Designing a minibinder against a response regulator

The surface that this minibinder covers on its target, a response regulator, has two neighboring parts. One is the exposed face of a helix, where nonpolar side chains sit among charged ones. The other is a largely polar loop that leads into another helix. The binder, 83 residues long, lays its second and third helices across them.

Target sequence: MQSDDVQVLLIEDDSALAQMYRIKLERDGYTVRVAGDGEEAQRLIAEQMPDLIFLDIRLPKMDGLVFLEQLRALERTRNIPVVIVSNYSEQELVSRGFQLGALEYLVKSQTTPGRLSEGVPEWSRPYFYPADPTDDNGNS

Starting binder sequence: MTKREIMEEVLDVIKEYNKENPEISENPKEIAKRLELMLDEDFDFLVENAEELLEIIINAFKKGEGAEEKVEKLEKLLEEAKQ

A model of the two together, with the target as the first chain:
Amino acid sequence: MQSDDVQVLLIEDDSALAQMYRIKLERDGYTVRVAGDGEEAQRLIAEQMPDLIFLDIRLPKMDGLVFLEQLRALERTRNIPVVIVSNYSEQELVSRGFQLGALEYLVKSQTTPGRLSEGVPEWSRPYFYPADPTDDNGNS
Amino acid sequence: MTKREIMEEVLDVIKEYNKENPEISENPKEIAKRLELMLDEDFDFLVENAEELLEIIINAFKKGEGAEEKVEKLEKLLEEAKQ
Repeated sequence: MQSDDVQVLLIEDDSALAQMYRIKLERDGYTVRVAGDGEEAQRLIAEQMPDLIFLDIRLPKMDGLVFLEQLRALERTRNIPVVIVSNYSEQELVSRGFQLGALEYLVKSQTTPGRLSEGVPEWSRPYFYPADPTDDNGNS
Repeated sequence: MTKREIMEEVLDVIKEYNKENPEISENPKEIAKRLELMLDEDFDFLVENAEELLEIIINAFKKGEGAEEKVEKLEKLLEEAKQ
């Protein structure tokens, strides 16, 4: 009956929170991998393309928005759906997240594992992040 | 105790800790908020995974300051959940 297995990559350095999210997501039938930093996340993406990424923008030694910008810069990874899950909701960070194509910006203290899992069917739909068409004539 | 009663008491322990420690970092408050919302939305999941969730919660509280009495309460609840 469940022939589709959604591949979720959870990028979160707090192992307690990551495990709570993982338990719920796996119970609901999703395959979950956890990365504690951007380098591990890139390796996991190279091993298997995820259908959806949950991204904490406050990672150790790395700005999660820079990580998202790197994903959008490469044709292979630019269309991976991303949902941001963060402790901070400062307006500038939220605006940058959406500019880089995040589907949602969720605040950790208001986000249960159930909230993440409930959204997976919608968020893992095919997603398209547009290239910048306005400068193609002169920027090659 | 039933696993329902156990998980309800776990939430009470966390809420009591947060009330006693209003200046503590956001991790225990985030755990309580998620647990409270999940009790409303997926209580059967909490019950079915009570031991694993409790171990995660206990480990998180061991990293916090001033949590020794609450850790002891949570560990007793974990032992009851294993029975």

All the structures here are computed, as is every verdict on whether an edit strengthens binding, weakens it or leaves it alone; none is measured. Each variant is made from and compared with the template, meaning the best design so far, and edits are always to the binder.

The first edit is K33->R, in the binder's second helix, where the lysine only grazes the target's S109. The swap is predicted to be harmless, with no real gain, so the starting design remains the template. Arginine rests more fully against S109, but one long, positive side chain seems to serve about as well as the other.

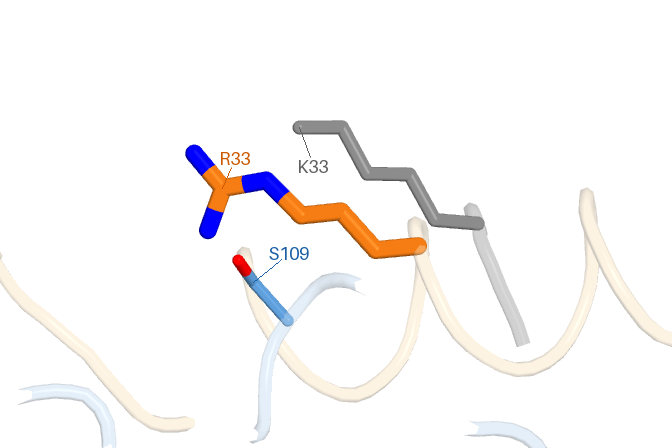
K33->R beside the target's S109, with the old side chain in gray, the new one in orange and target residues in blue. In every panel, a dashed line is a polar contact in that particular model; the text follows the consensus of the predictions, so the two can differ.

In the third helix, I56->V takes one carbon from an isoleucine that lies against A16, Q19 and M20 of the target helix. This edit is expected to enhance affinity, and the variant becomes the template. Valine keeps the contacts with A16 and Q19 and gives up M20. Space may be tight here, so that a smaller nonpolar side chain lets the helices settle together more comfortably.

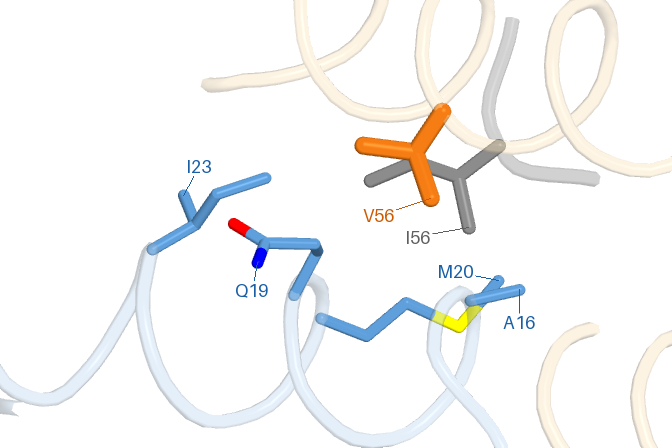
I56->V with the target's A16, Q19, M20 and I23.

M1->P changes the binder's first residue, a methionine with no lasting contact with the target. Predicted binding is essentially unchanged, and the edit is not kept. Proline makes no lasting contact either, as befits a chain end outside the interface.

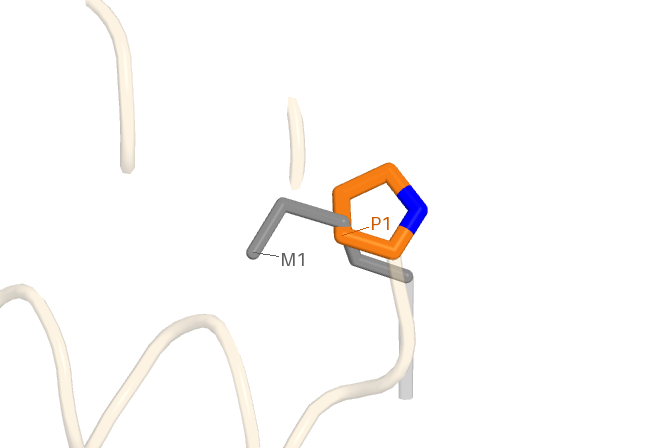
M1->P, with no target residue near enough to be drawn.

V56->K puts a long, charged side chain in place of the valine that touches the target's A16 and Q19. It is predicted to destabilize the complex severely. The binder has no reliable modelled placement, so its new contacts cannot be read. Lysine is plausibly too long for the site, and partly burying its charge would add to the cost.

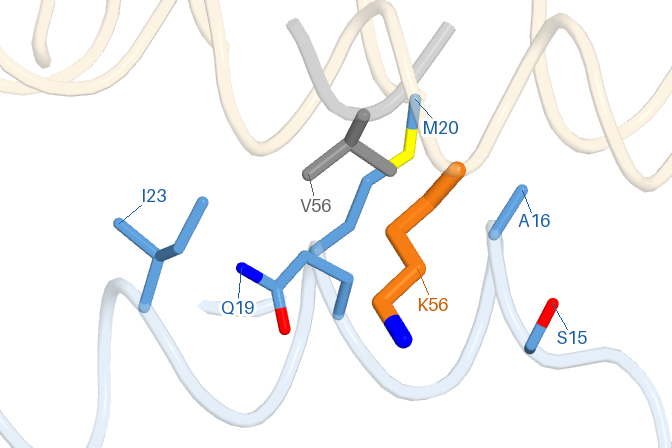
V56->K with the target's S15, A16, Q19, M20 and I23.

Also in the third helix, N49->I replaces an asparagine that leans on the target's I23 and hydrogen bonds to its R27. The edit is expected to reduce affinity sharply, and no trustworthy bound structure emerges. Isoleucine might suit a nonpolar neighbor like I23, but its side chain cannot accept a hydrogen bond from arginine, which may be the more important job.

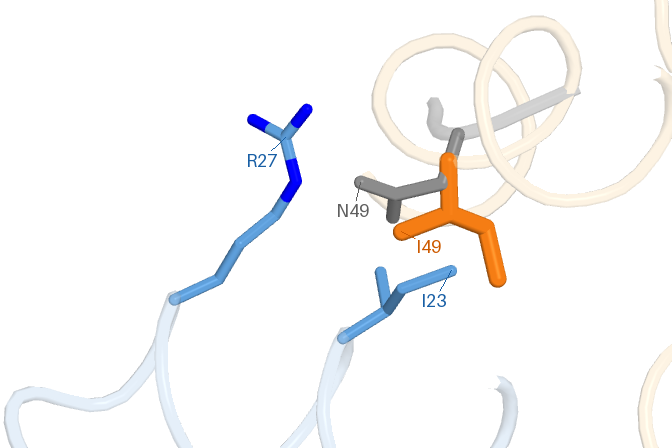
N49->I with the target's I23 and R27.

The next variant pairs N27->Y with D42->V. The binder's N27, in the second helix, hydrogen bonds to the target's D14, while D42, in the loop after that helix, touches the target's T112 and hydrogen bonds to the backbone of G114. Together the edits are predicted to be very harmful, and the binder's position becomes uncertain. Both disturb polar contacts, and valine's side chain cannot hydrogen bond at all, but their shares of the loss cannot be separated.

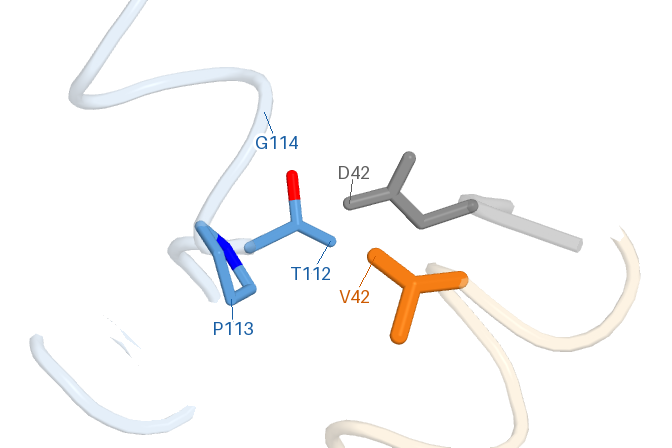
D42->V, overlaid on the template's pose, with the target's T112, P113 and G114.

E26->Y and L37->S both fall in the second helix. The glutamate has no steady partner in this template, whereas the leucine lies against Q110 and T112 in the target's loop. The pair is predicted to destabilize the complex. Tyrosine only brushes the target's N87 and K108, and serine just reaches S109 and T112. The binder's E30 gains a contact with the target's L17, and its R34 with Y21 and S109, apparently without making up the difference. Losing leucine's packing is one possible cause.

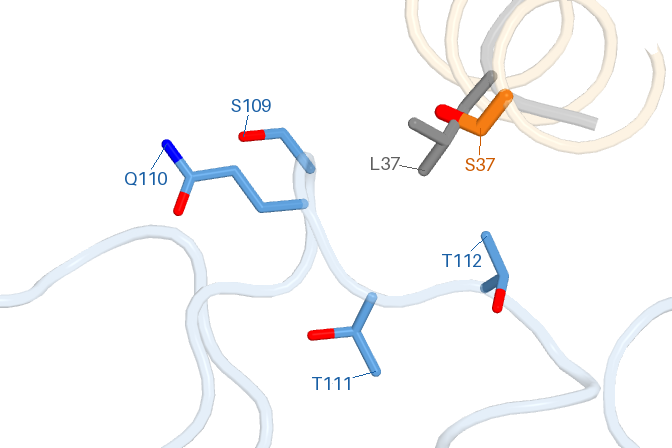
L37->S with the target's S109, Q110, T111 and T112.

L37->R and N49->D introduce charges in place of that same leucine on the target's loop and the asparagine that meets the target's I23 and R27. This variant is expected to reduce affinity, and its binding geometry is unresolved. Aspartate looks like a natural partner for R27, but charged groups are costly to strip of water, and either new side chain could be paying that price.

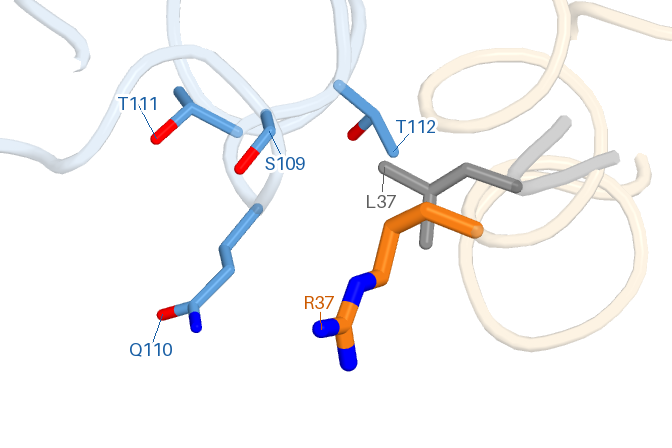
L37->R with the target's loop from S109 to T112.

L53->F enlarges a third-helix leucine that sits against the target's M20 and I23. The edit is predicted to be harmful. Phenylalanine touches the same two residues, and the binder's I31 and L35 even gain contacts with the target's L17 and M20, respectively. The contacts do not explain the result, though a rigid ring may fit less comfortably than leucine.

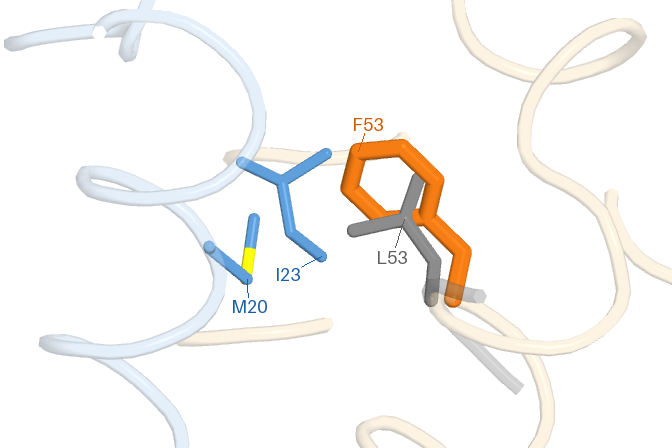
L53->F with the target's M20 and I23.

N49->W brings a large aromatic ring to the spot where asparagine touches the target's I23 and bonds to R27. The complex is predicted to be strongly destabilized, with no dependable docked arrangement. Taken with the isoleucine variant, this suggests that extra nonpolar surface is a poor substitute for a compact hydrogen bond acceptor here.

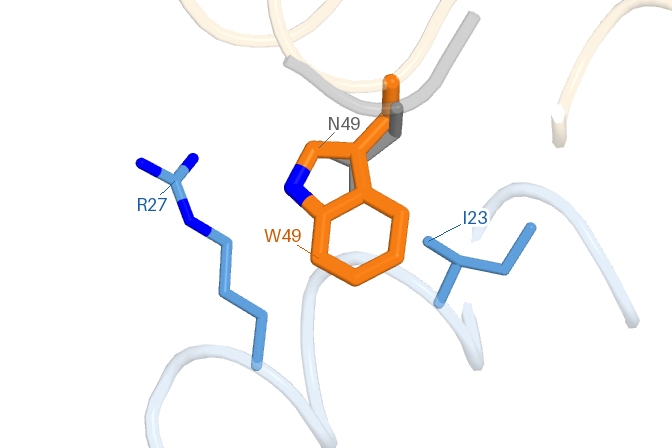
N49->W with the target's I23 and R27.

E41->A and F45->M flank the loop between the binder's two interface helices. E41 makes only glancing contact with the target's T112, while F45 spans the target's I23, K24 and P113. A large drop in affinity is expected, and the variant cannot be placed on the target with confidence. Because the phenylalanine bridges both parts of the site, its loss is the likelier cause, although the alanine may contribute.

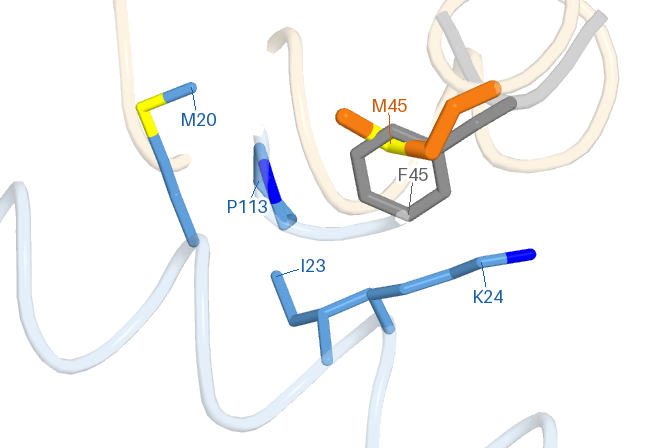
F45->M with the target's M20, I23, K24 and P113.

V56->W exchanges the valine against the target's A16 and Q19 for tryptophan. It is predicted to be very harmful and leaves the binding mode in doubt. With valine favored over isoleucine, lysine and tryptophan, limited room is the simplest reading of this position.

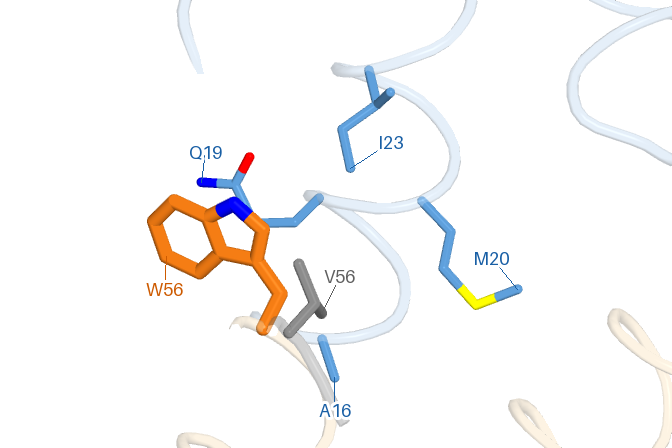
V56->W with the target's A16, Q19, M20 and I23.

F45->V, made alone, shortens the side chain that reaches the target's I23, K24 and P113. It is predicted to destabilize the complex. Valine retains only K24, and the binder's I31 also loses touch with the target's M20. The ring's reach appears to matter both locally and for seating the neighboring helix.

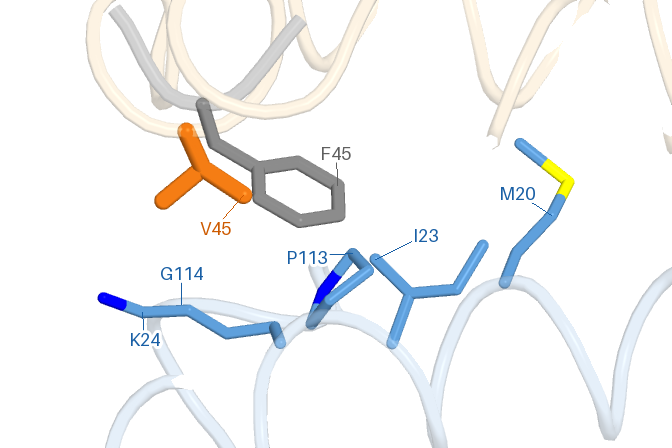
F45->V with the target's M20, I23, K24, P113 and G114.

D42->E adds one carbon to the loop aspartate that touches the target's T112 and bonds to the backbone of G114. The edit is predicted to stabilize the complex, and it joins V56 in the template. Glutamate rests against T112 and G114 and hydrogen bonds to T112 and to the backbones of G114 and R115. Elsewhere, the binder's N27 settles against the target's D14, and its R34 gains contacts with Y21 and S109. The first turn of a helix exposes backbone NH groups that welcome a negative charge, and the longer acid probably reaches those of the target more easily.

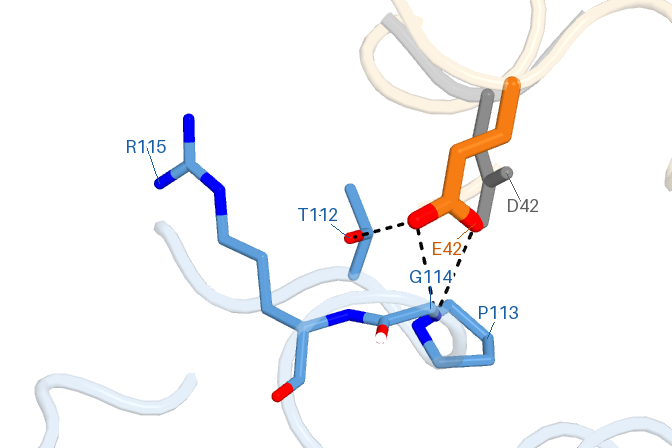
D42->E with the target's T112, P113, G114 and R115.

F45->R and L53->M alter two nonpolar residues of the third helix, the first touching the target's I23, K24 and P113, the second its M20 and I23. The combination is expected to reduce affinity greatly and yields no convincing bound structure. Arginine would remove the ring and bring a positive charge near K24, a plausible penalty, but methionine's own effect is unknown.

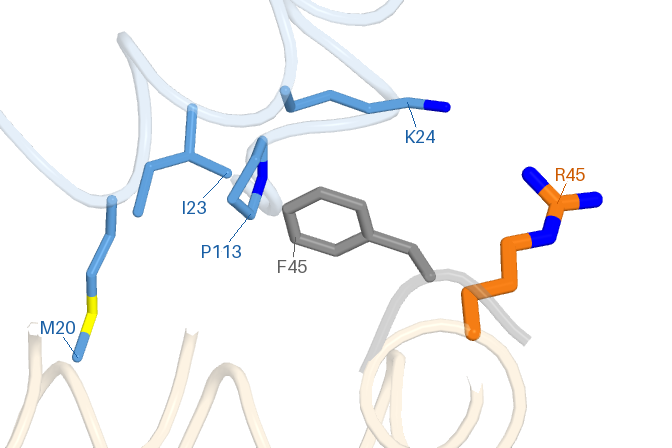
F45->R, overlaid on the template's pose, with the target's M20, I23, K24 and P113.

Another variant combines L37->K, at the leucine on the target's Q110 and T112, with I57->V, at a third-helix isoleucine on the target's M20. It is predicted to be highly harmful. Lysine keeps both loop contacts, but valine no longer holds M20. The binder's N27 and L53 also lose their packing against the target's D14 and I23, respectively. The trim that is favored at position 56 may leave a gap at 57, although the new charge at 37 could matter too.

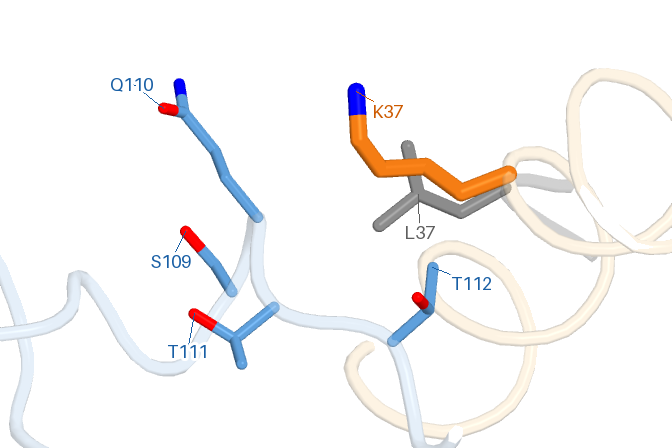
L37->K with the target's S109, Q110, T111 and T112.

R34->M and E41->Q remove two charges from the second helix. R34 lies against the target's L17, K108 and S109 and hydrogen bonds to Y21 and the backbones of K108 and T111. E41, in this template, forms a salt bridge with the target's R115. The variant is expected to enhance affinity greatly, and both edits pass into the template.

Methionine nestles among the target's L17, M20, Y21 and P113, and glutamine rests on T112. The binder's E30 gains a salt bridge with the target's K108, though it also comes near the like-charged D14. A flexible nonpolar side chain may fill this greasy patch without the cost of burying arginine's charge. Neither edit is tested alone, however, so the credit belongs to the pair.

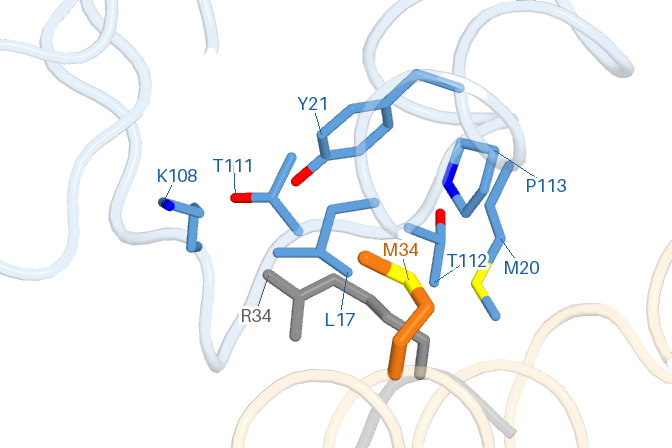
R34->M with the target's L17, M20, Y21, K108, T111, T112 and P113.

M34->F and E52->N change the methionine on the target's L17, M20, Y21 and P113, and a third-helix glutamate that touches the target's I23 and forms a salt bridge with R27. They are predicted to destabilize the complex markedly. Phenylalanine keeps methionine's neighbors, but asparagine loses the salt bridge and scarcely reaches I23. The binder's I31, N49 and L53 also lose packing against the target's A16, R27 and I23, respectively. The ring might prop the interface open, the missing salt bridge might loosen it, or both.

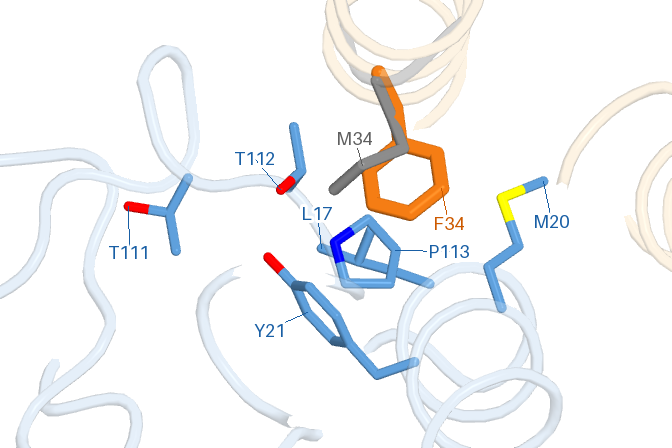
M34->F with the target's L17, M20, Y21, T111, T112 and P113.

M34->F is also paired with E26->Y. The methionine occupies the same nonpolar patch, and the binder's E26 now has a salt bridge with the target's R58. This variant is predicted to be very harmful. Phenylalanine again touches the target's L17, M20, Y21 and P113, while tyrosine finds no steady partner. A large predicted loss in both F34 variants casts suspicion on the ring, but each also removes a salt bridge, so the cause remains open.

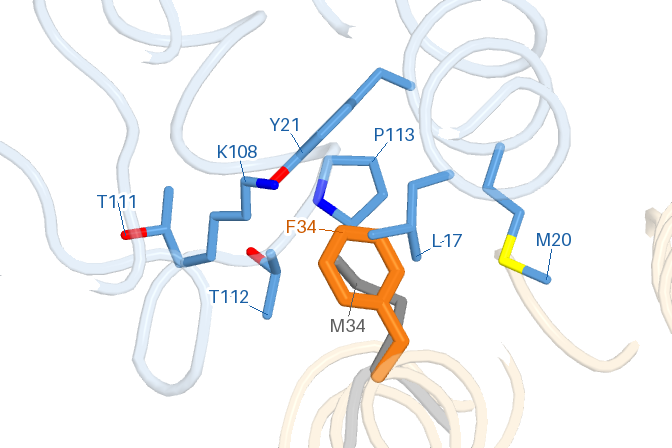
M34->F with the target's L17, M20, Y21, K108, T111, T112 and P113.

The best design overall carries I56->V, D42->E, R34->M and E41->Q. It is predicted to bind far better than the starting design, and its interface is modelled with confidence.

Final binder sequence: MTKREIMEEVLDVIKEYNKENPEISENPKEIAKMLELMLDQEFDFLVENAEELLEVIINAFKKGEGAEEKVEKLEKLLEEAKQ

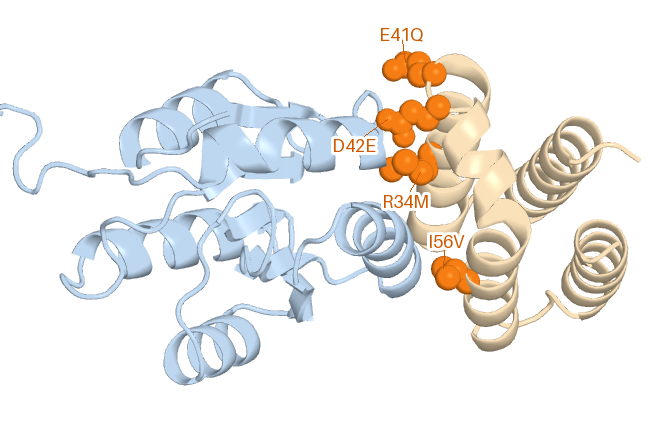
The whole final complex, with the target in pale blue, the binder in pale orange and the side chains that differ from the start as orange spheres.

Against this target, the predictions favor a nonpolar center made of closely fitted side chains. On the binder, that means methionine at 34 for the target's L17, M20, Y21 and P113, accompanied by glutamine at 41, and phenylalanine at 45 to bridge the target's I23, K24 and P113. Leucine at 53 and isoleucine at 57 cover the target's M20, a small valine at 56 fits against its A16 and Q19, and leucine at 37 lies along its loop.

Around that center, the predictions favor polar groups with the reach to meet their partners: glutamate at binder position 42 for the target's T112 and the backbone of G114, and asparagine at 49 with glutamate at 52 for the target's R27. In the final model, the binder's E26 and E30 also pair with the target's R58, and E30 with its K108. The clearest things to avoid are bulk at 56, a phenylalanine ring at 53, a small side chain at 45 and nonpolar replacements at 49. With less certainty, since the evidence comes from paired edits, the predictions also argue against a ring at 34, polar or charged residues at 37, shortening 57, and giving up the acids at 26, 42 and 52.